A minibinder against an actinomycete DUF4440 protein

The surface covered by the binder centred on an alanine-rich helix of a DUF4440 domain-containing protein from Actinomycetes. This helix and a neighbouring loop offered a largely nonpolar patch, bordered by acidic side chains and by parts of the nearby strands. All structures and binding effects described here were predicted by computation, and none was measured.

Target sequence: MTPTADRQCIQNRRIANTSRTLSSRRRRRTNRLEQDMTSHTTTTADAVAVVNAYGKALAAEDRAAIVALYAEDAEIIPENLPSLRSSAAIEAFYIATFNEINMQVTLQVKSAEVHDKFAVVRSEQPVMVTAKADGARIPSYFRELFVLRNTSAGWRICNYMFSQSPGQAETPA

Starting binder sequence: MSREERIRKALKEYAKELKELKKKGMSNEKIMKLANKIVRKGADDDEEELYIAALVALDVMLRRN

Here is the predicted structure of the unmutated complex.
């Protein structure tokens, strides 16, 4: 091994160090692009987390937690009832629902897609509905469609629609 | 007297009639449309909570046999 070859490696590293000034501007742009890609990858998980939080609040009958997950201009489209748009009407819907029934449910997300600042999340699962008036247990199957918007405060539900599929309800054995 | 008592009384009166229509083969969707029309005639905009509560209670009752 000759010392001259080692010096050539050192000189090449000095030239690379001189180009670091230009590379630092390129690194800033590269870092910004990588941050954008990383943010895009994590946004689906964040949108699904809001749907999971909705399901937990629904099972816990936590009206305040549910209302907090809705956007201010949100819409709920209940099966067989008129569509409801105001925050007051949405809150009244959950007050009324929890006065009438309990739901044993764990939402099962089937698909989630993010397109810019909107997400579409689908869930469907069995739900045991218990009527509070007399304790009657009603095996049910619910299908949900969530449209969410990514706001400065995080993902919020903009439109929520659900329907029952009675033919898919489990019968107690 | 109380709002809750008024709602329960109204629901009892309407539920009896609407159950008879269901027995005659009227679909739940048509029954809820009729119930919405009846309840809305008696409610102002500031009674929206009572209106929603009446409709939710009726929907729960109609989904049961």
């Amino acid at each position: 091994m000759t010392p001259t070859a080692d010096r050539q490696c050192i000189q090449n590293r000095r030239i690379a160090n001189t180009s670091r000034t230009l590379s630092s501007r390129r690194r800033r742009r590269t870092n910004r692009l990588e941050q954008d890609m990383t943010s895009h990858t994590t946004t689906t998980a964040d949108a699904v987390a809001v749907v999971n939080a909705y399901g937990k609040a629904l099972a816990a009958e936590d009206r305040a937690a549910i209302v907090a997950l809705y956007a201010e201009d949100a819409e709920i489209i209940p099966e067989n009832l008129p569509s409801l748009r105001s925050s007051a009407a949405i809150e009244a819907f959950y007050i009324a629902t929890f006065n009438e029934i309990n739901m044993q449910v764990t939402l099962q997300v089937k698909s989630a897609e993010v397109h810019d600042k909107f997400a579409v999340v689908r869930s469907e699962q069995p739900v045991m509905v218990t009527a509070k008036a007399d304790g009657a247990r009603i095996p049910s199957y619910f299908r949900e469609l969530f449209v969410l918007r990514n706001t400065s405060a995080g993902w919020r539900i903009c439109n929520y629609m659900f329907s029952q599929s009675p033919g898919q309800a489990e019968t107690p054995a | 007297m109380s709002r809750e008592e008024r709602i329960r009384k109204a629901l009892k009166e309407y539920a009896k009639e609407l159950k008879e229509l269901k027995k005659k083969g009227m679909s739940n969707e048509k029954i809820m449309k009729l119930a919405n029309k009846i309840v809305r005639k008696g409610a102002d905009d500031d009674e929206e909570e009572l209106y929603i509560a009446a409709l939710v209670a009726l929907d729960v009752m109609l989904r049961r046999n």

The starting design, a helical minibinder of 65 residues, met the target through its third helix. Binder I52 lay among target L84, A89, A92 and F93, with binder L55, V56 and V60 extending the nonpolar face. Binder R63 and R64 formed salt bridges with target E79 and D134, respectively. Each mutant was compared with its parent, the best design up to that point, and its substitutions were carried forward only if it ranked higher.

With Y51→L, A53→G and V60→I in the third helix, the binder was predicted to bind more loosely. In the parent, V60 rested on target I101, A53 grazed target A96 and Y51 had no lasting contact. The mutant could not be placed reliably. Glycine may have destabilised the helix, but its effect was not isolated.

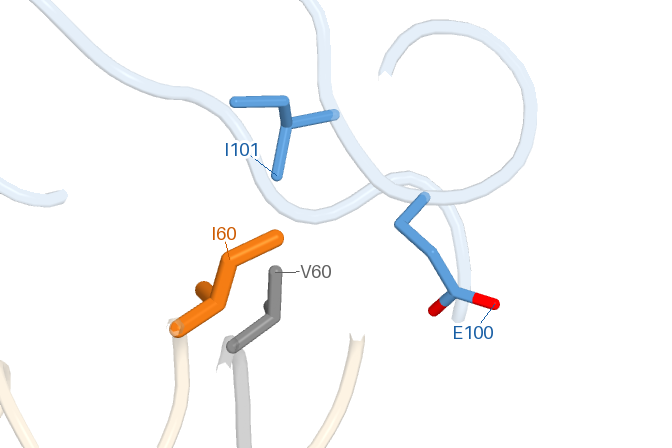
V60→I beside target E100 and I101, with the old side chain in gray, the new in orange and target residues in blue. Only one of the repeated predictions is pictured each time, with dashes for its possible hydrogen bonds; a bond that most other predictions lack is treated as absent in the text.

When E29→L and R64→I were included, the binder was expected to underperform the parent. E29, in the second helix, did not engage the target, whereas R64 paired with target D134 and lay against A131 and I138. No dependable model emerged, but isoleucine cannot form a salt bridge, which offered a plausible explanation.

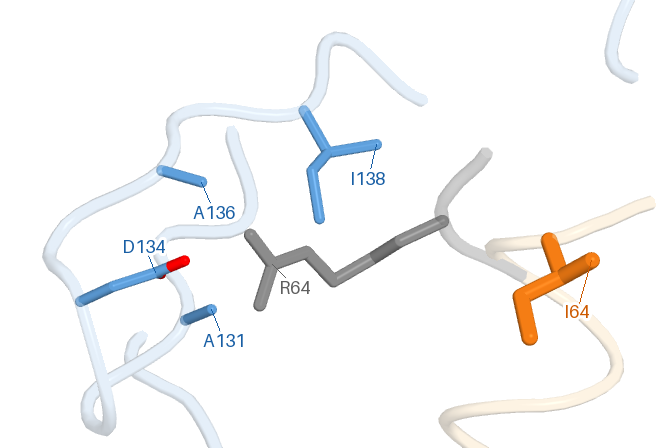
R64→I with target A131, D134, A136 and I138.

The modelled grip of the mutant carrying R8→K, A15→S and D46→G tightened, and it became the parent. None of the original residues had held a steady contact. Now K8 lay against target N99 and S15 brushed target E100, while G46, in a loop, remained unengaged. Binder I7 and L11 also reached target A96 and E100, respectively, as binder E49 and A57 gave up their packing. Recruitment of the first helix probably accounted for the gain, although no single substitution could be credited.

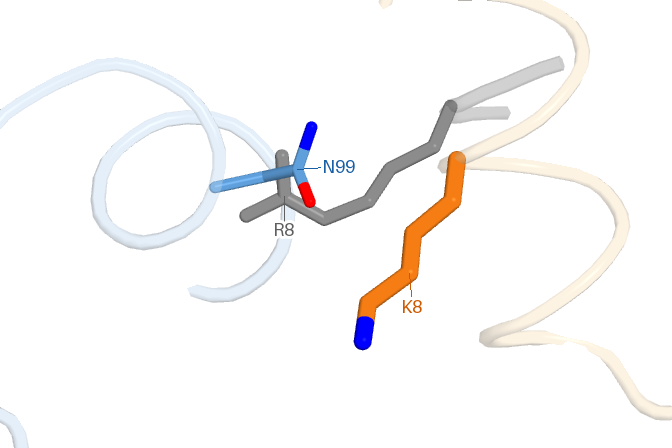
R8→K beside target N99.

For E4→D, Y51→I and L55→M, the computed binding was much weaker. In the parent, E4 in the first helix paired with target R63 and touched I95, Y51 leaned on target L84, and L55 covered target L81 and P82. The mutant's position was uncertain. Although charge and nonpolar character were preserved, the altered lengths and shapes may have spoiled the fit.

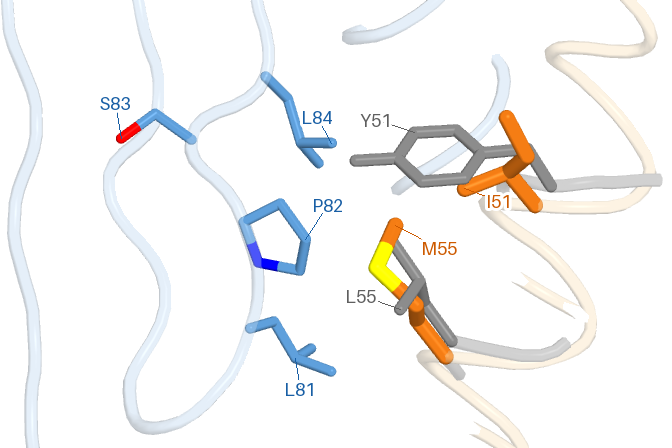
L55→M and Y51→I with target L81, P82, S83 and L84.

In short, the prediction for I52→Y with R64→T was far worse. I52 had filled the space among target L84, A89, A92 and F93, and R64 had paired with target D134. No convincing complex was obtained. Tyrosine was perhaps too bulky for that site, and threonine lacked the charge to replace arginine.

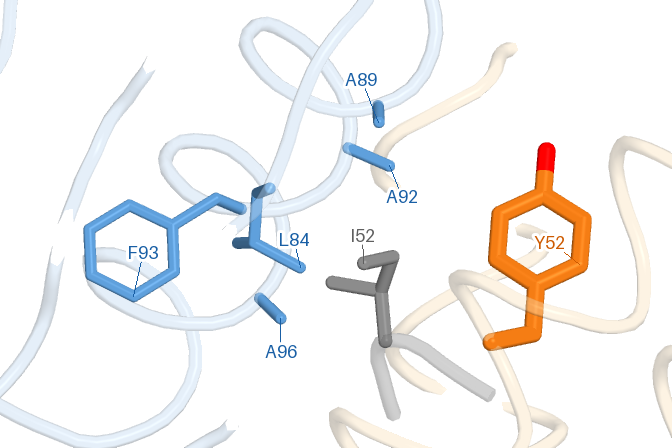
I52→Y among target L84, A89, A92, F93 and A96.

With G42→E in the second helix and L50→V and A54→I in the third, the binder was predicted to bind more tightly, and all three were retained. None of these positions had a stable target contact before or after. The binder shifted, losing a hydrogen bond from its R3 to the backbone of target A88 and the packing of its I7 on target A96. The contacts did not explain the improvement, which may have arisen within the binder's own fold.

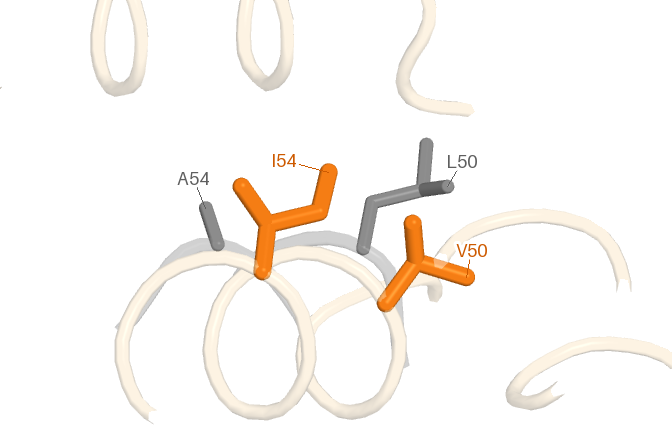
L50→V and A54→I, with no target residue near enough to be drawn.

Once E49→D and Y51→M were included, the binder was expected to outbind the parent, which it replaced. E49 had skimmed target A88 and A92, D49 skimmed only A92, and neither residue at position 51 made a lasting contact. The benefit seemed indirect: the binder shifted again, restoring the contacts just lost by R3 and I7 and bringing its D59 into a hydrogen bond with target N80.

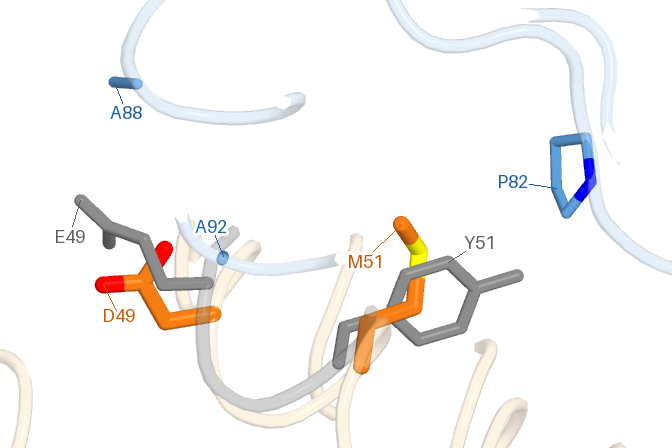
E49→D and Y51→M with target P82, A88 and A92.

The predicted grip of the mutant with R3→M and L11→M loosened. M11 touched target A96, N99 and E100 just as leucine had. M3 lay against target A88, A92 and I95, but lacked the arginine's salt bridge to E91 and its hydrogen bond to the A88 backbone. The added nonpolar contact apparently did not repay these polar losses.

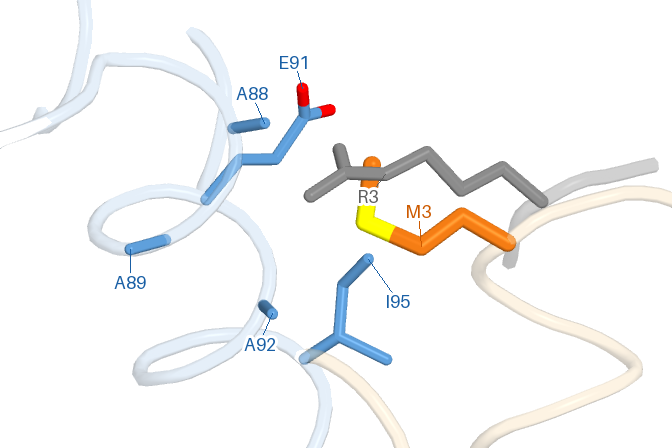
R3→M with target A88, A89, E91, A92 and I95.

For L11→G, N36→F and D59→N, the calculation gave weaker binding. Where leucine had covered target A96, N99 and E100, glycine only grazed the last two. N59 stayed against target L81 but moved its hydrogen bond from N80 to the backbone of E79, and position 36 in the second helix remained unengaged. Binder K8 gained a backbone hydrogen bond to target N99 and binder V56 reached target T97, perhaps too little to offset the missing leucine.

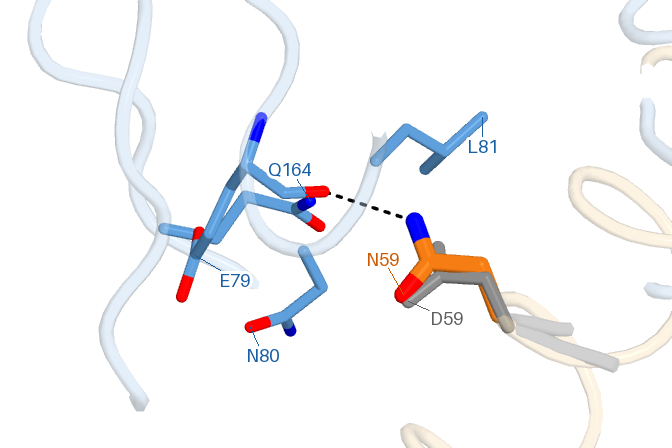
D59→N with target E79, N80, L81 and Q164.

Put briefly, I7→D with S15→N was predicted to be far worse. I7 had nestled against target A92, I95 and A96, and S15 had formed a hydrogen bond with target E100. The mutant had no trustworthy placement. Burying a carboxylate against nonpolar side chains is costly, making aspartate the likelier cause.

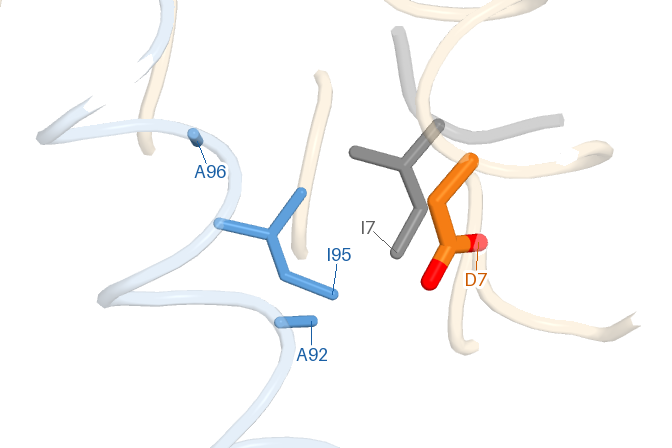
I7→D facing target A92, I95 and A96.

With E4→Y, R63→P and R64→I, the binder was predicted to bind much more loosely. In the parent, these residues formed salt bridges with target R63, E79 and D134, respectively, and binder R63 also hydrogen-bonded to target Q164. No reliable complex was found. The lost charges probably mattered, and proline may also have disrupted the end of the third helix.

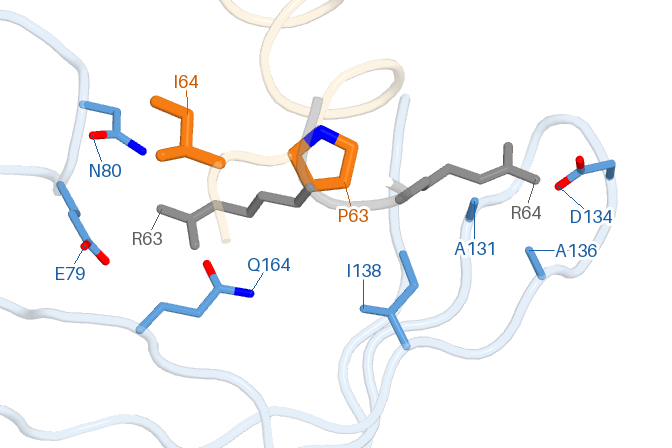
R64→I and R63→P near target E79, D134, I138 and Q164.

When it carried I52→E, D59→Y and R64→L, the binder was expected to fall short of the parent. In a shifted complex, E52 left the isoleucine's nonpolar site for target P82, Y59 kept target L81 but lost the bond to N80, and L64 exchanged target A131, D134 and I138 for V129 and F142. Binder M32 and D49 gained contacts while R3 and I7 lost some, suggesting a rearrangement that only partly compensated.

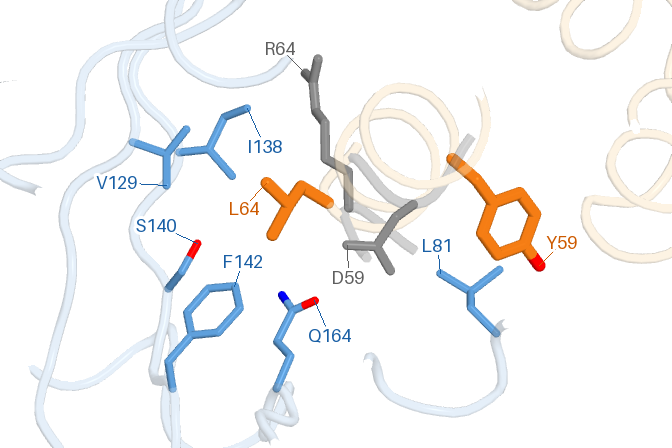
R64→L and D59→Y near target L81, V129, I138 and F142.

The modelled grip of the mutant with only L11→G and N36→F loosened greatly. It lacked the side chain that had covered target A96, N99 and E100, and its placement was unresolved. Because the same pair had fared less badly alongside D59→N, that substitution was unlikely to have caused the earlier loss. The effects of G11 and F36 remained unseparated.

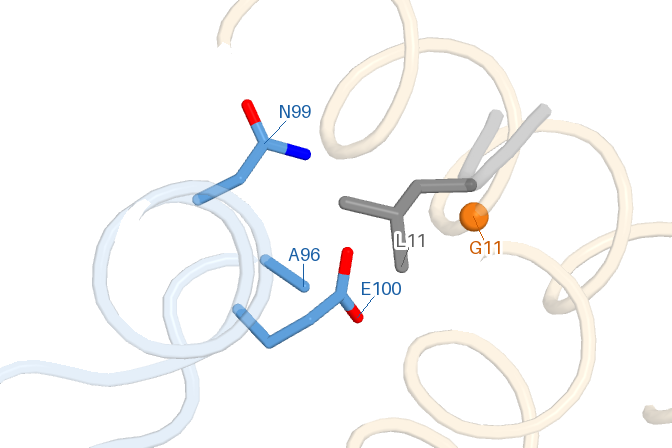
L11→G opposite target A96, N99 and E100.

For R3→Q, I52→Q and A53→I, much weaker binding was computed. The substitutions removed the charge that paired with target E91, put a polar amide at the site beside target F93, and enlarged an alanine that just reached target A96. Any of these could have contributed, and no credible model was available to distinguish them.

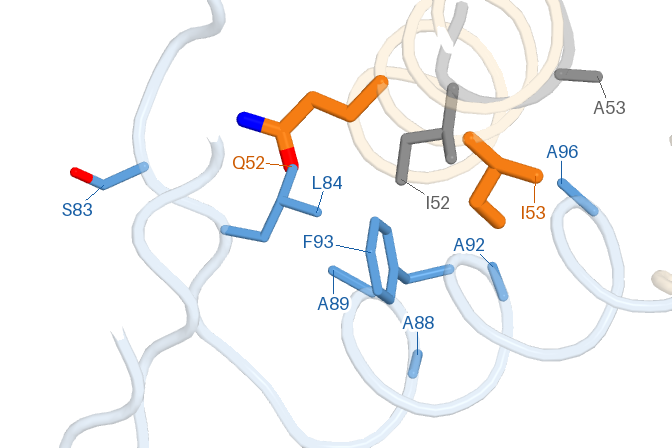
I52→Q and A53→I near target L84, A89, A92, F93 and A96.

The predicted verdict on E4→R, K37→D and G46→N was far worse. Of the original residues only E4 had engaged the target, at R63 and I95. The mutant could not be positioned with confidence, but reversing this charge would plausibly have turned attraction to target R63 into repulsion.

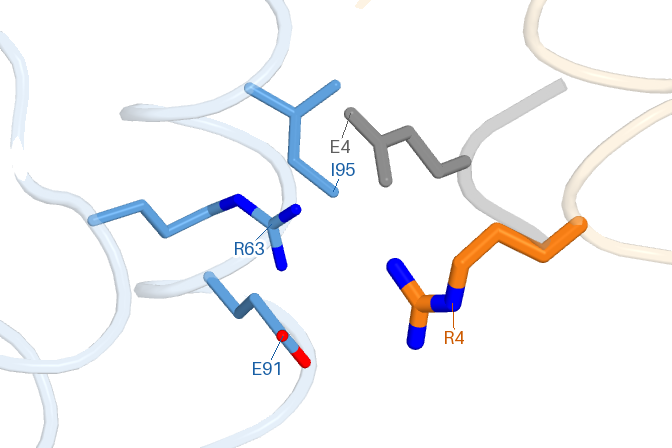
E4→R with target R63, E91 and I95.

With R3→E and K8→I, the binder was predicted to bind far more loosely. I8 kept target N99 and added I95, but E3 held none of the arginine's contacts with target A88 and E91. The binder shifted, and its I52 slid from target A89 and A92 towards P82. Repulsion between binder E3 and target E91 may have driven the displacement.

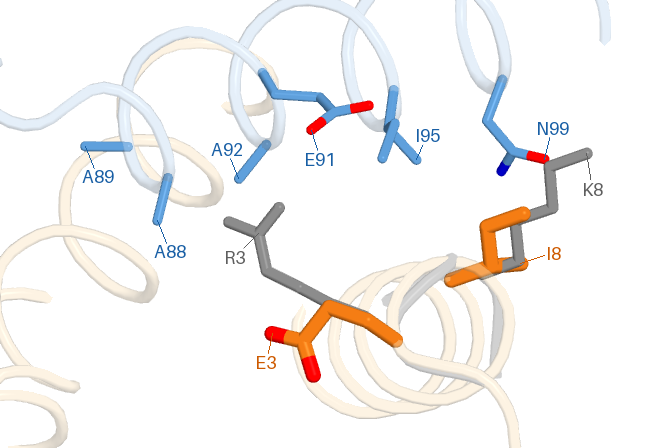
R3→E and K8→I near target A88, E91, I95 and N99.

When E17→M and V39→A were included, the binder was expected to outbind the parent, and both were kept. These positions, in the first and second helices, made no steady target contact in either form. The interface contacts offered no explanation, though altered packing between the binder's helices was a possibility.

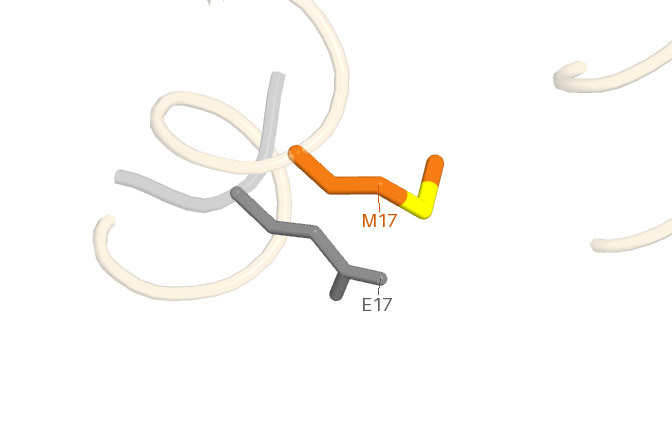
E17→M, with no target residue close enough to appear.

The computed grip of the mutant with E4→Y and V56→K loosened sharply. Y4 still touched target I95 but could not form the salt bridge to target R63. V56 had rested on target F93 and A96, whereas K56 lay against L81 and F93. The binder moved, its L55 leaving target L81 and P82 and its D59 losing the bond to target N80. A long, charged side chain probably suited this nonpolar centre poorly.

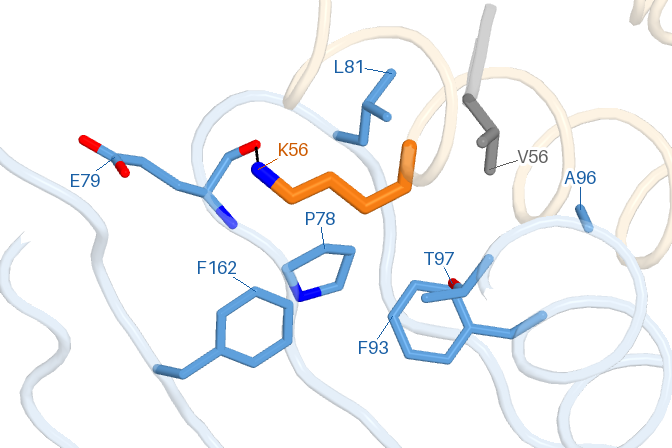
V56→K near target L81, F93, A96 and T97.

In sum, the prediction for R3→F, I7→S and V56→W was far worse. No secure placement was found. Phenylalanine could not reproduce the polar bonds to target A88 and E91, serine offered little to target A92, I95 and A96, and tryptophan may have been too large for the valine's place against target F93.

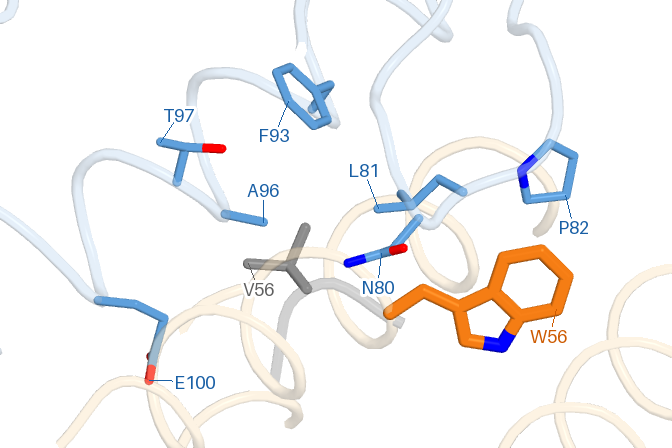
V56→W near target L81, F93, A96 and E100.

The best design overall was the mutant that introduced E17→M and V39→A, having inherited R8→K, A15→S, G42→E, D46→G, E49→D, L50→V, Y51→M and A54→I. Its predicted binding was far better than that of the starting design, and its interface was modelled with confidence.

Final binder sequence: MSREERIKKALKEYSKMLKELKKKGMSNEKIMKLANKIARKEADDGEEDVMIAILVALDVMLRRN

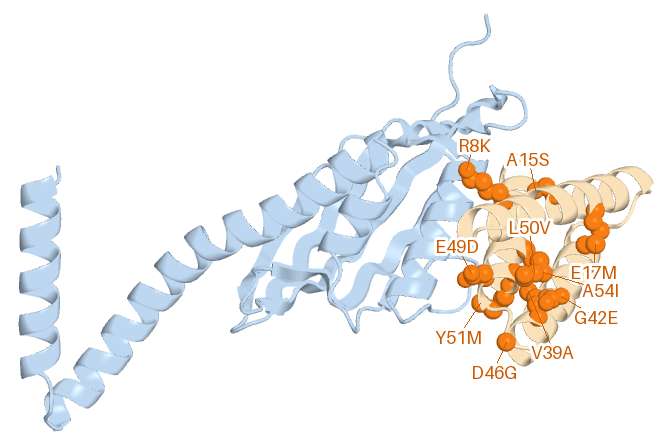
The final complex, with the target in pale blue, the binder in pale orange and side chains that differ from the start as orange spheres.

The predictions favoured a binder that laid two helices across this target. The nonpolar centre called for medium-sized aliphatic side chains: I52 against target L84, A89, A92 and F93, L55 on target L81 and P82, V56 on target F93 and A96, and V60 by target E100 and I101. From the first helix, I7, K8 and L11 covered the target helix between A92 and E100. The rim favoured complementary charges, with binder R3, E4, R63 and R64 facing target E91, R63, E79 and D134, respectively, together with a hydrogen-bonding residue at binder position 59 near target N80.

Mutants were disfavoured when they put charged, polar or large aromatic residues at binder positions 7, 52 or 56, reduced L11 to glycine, or removed or reversed a rim charge, although the grouping of substitutions left each individual assignment an inference. The predicted gains came from substitutions at the edge of the interface or outside it, with the aliphatic centre and its flanking salt-bridge residues left intact.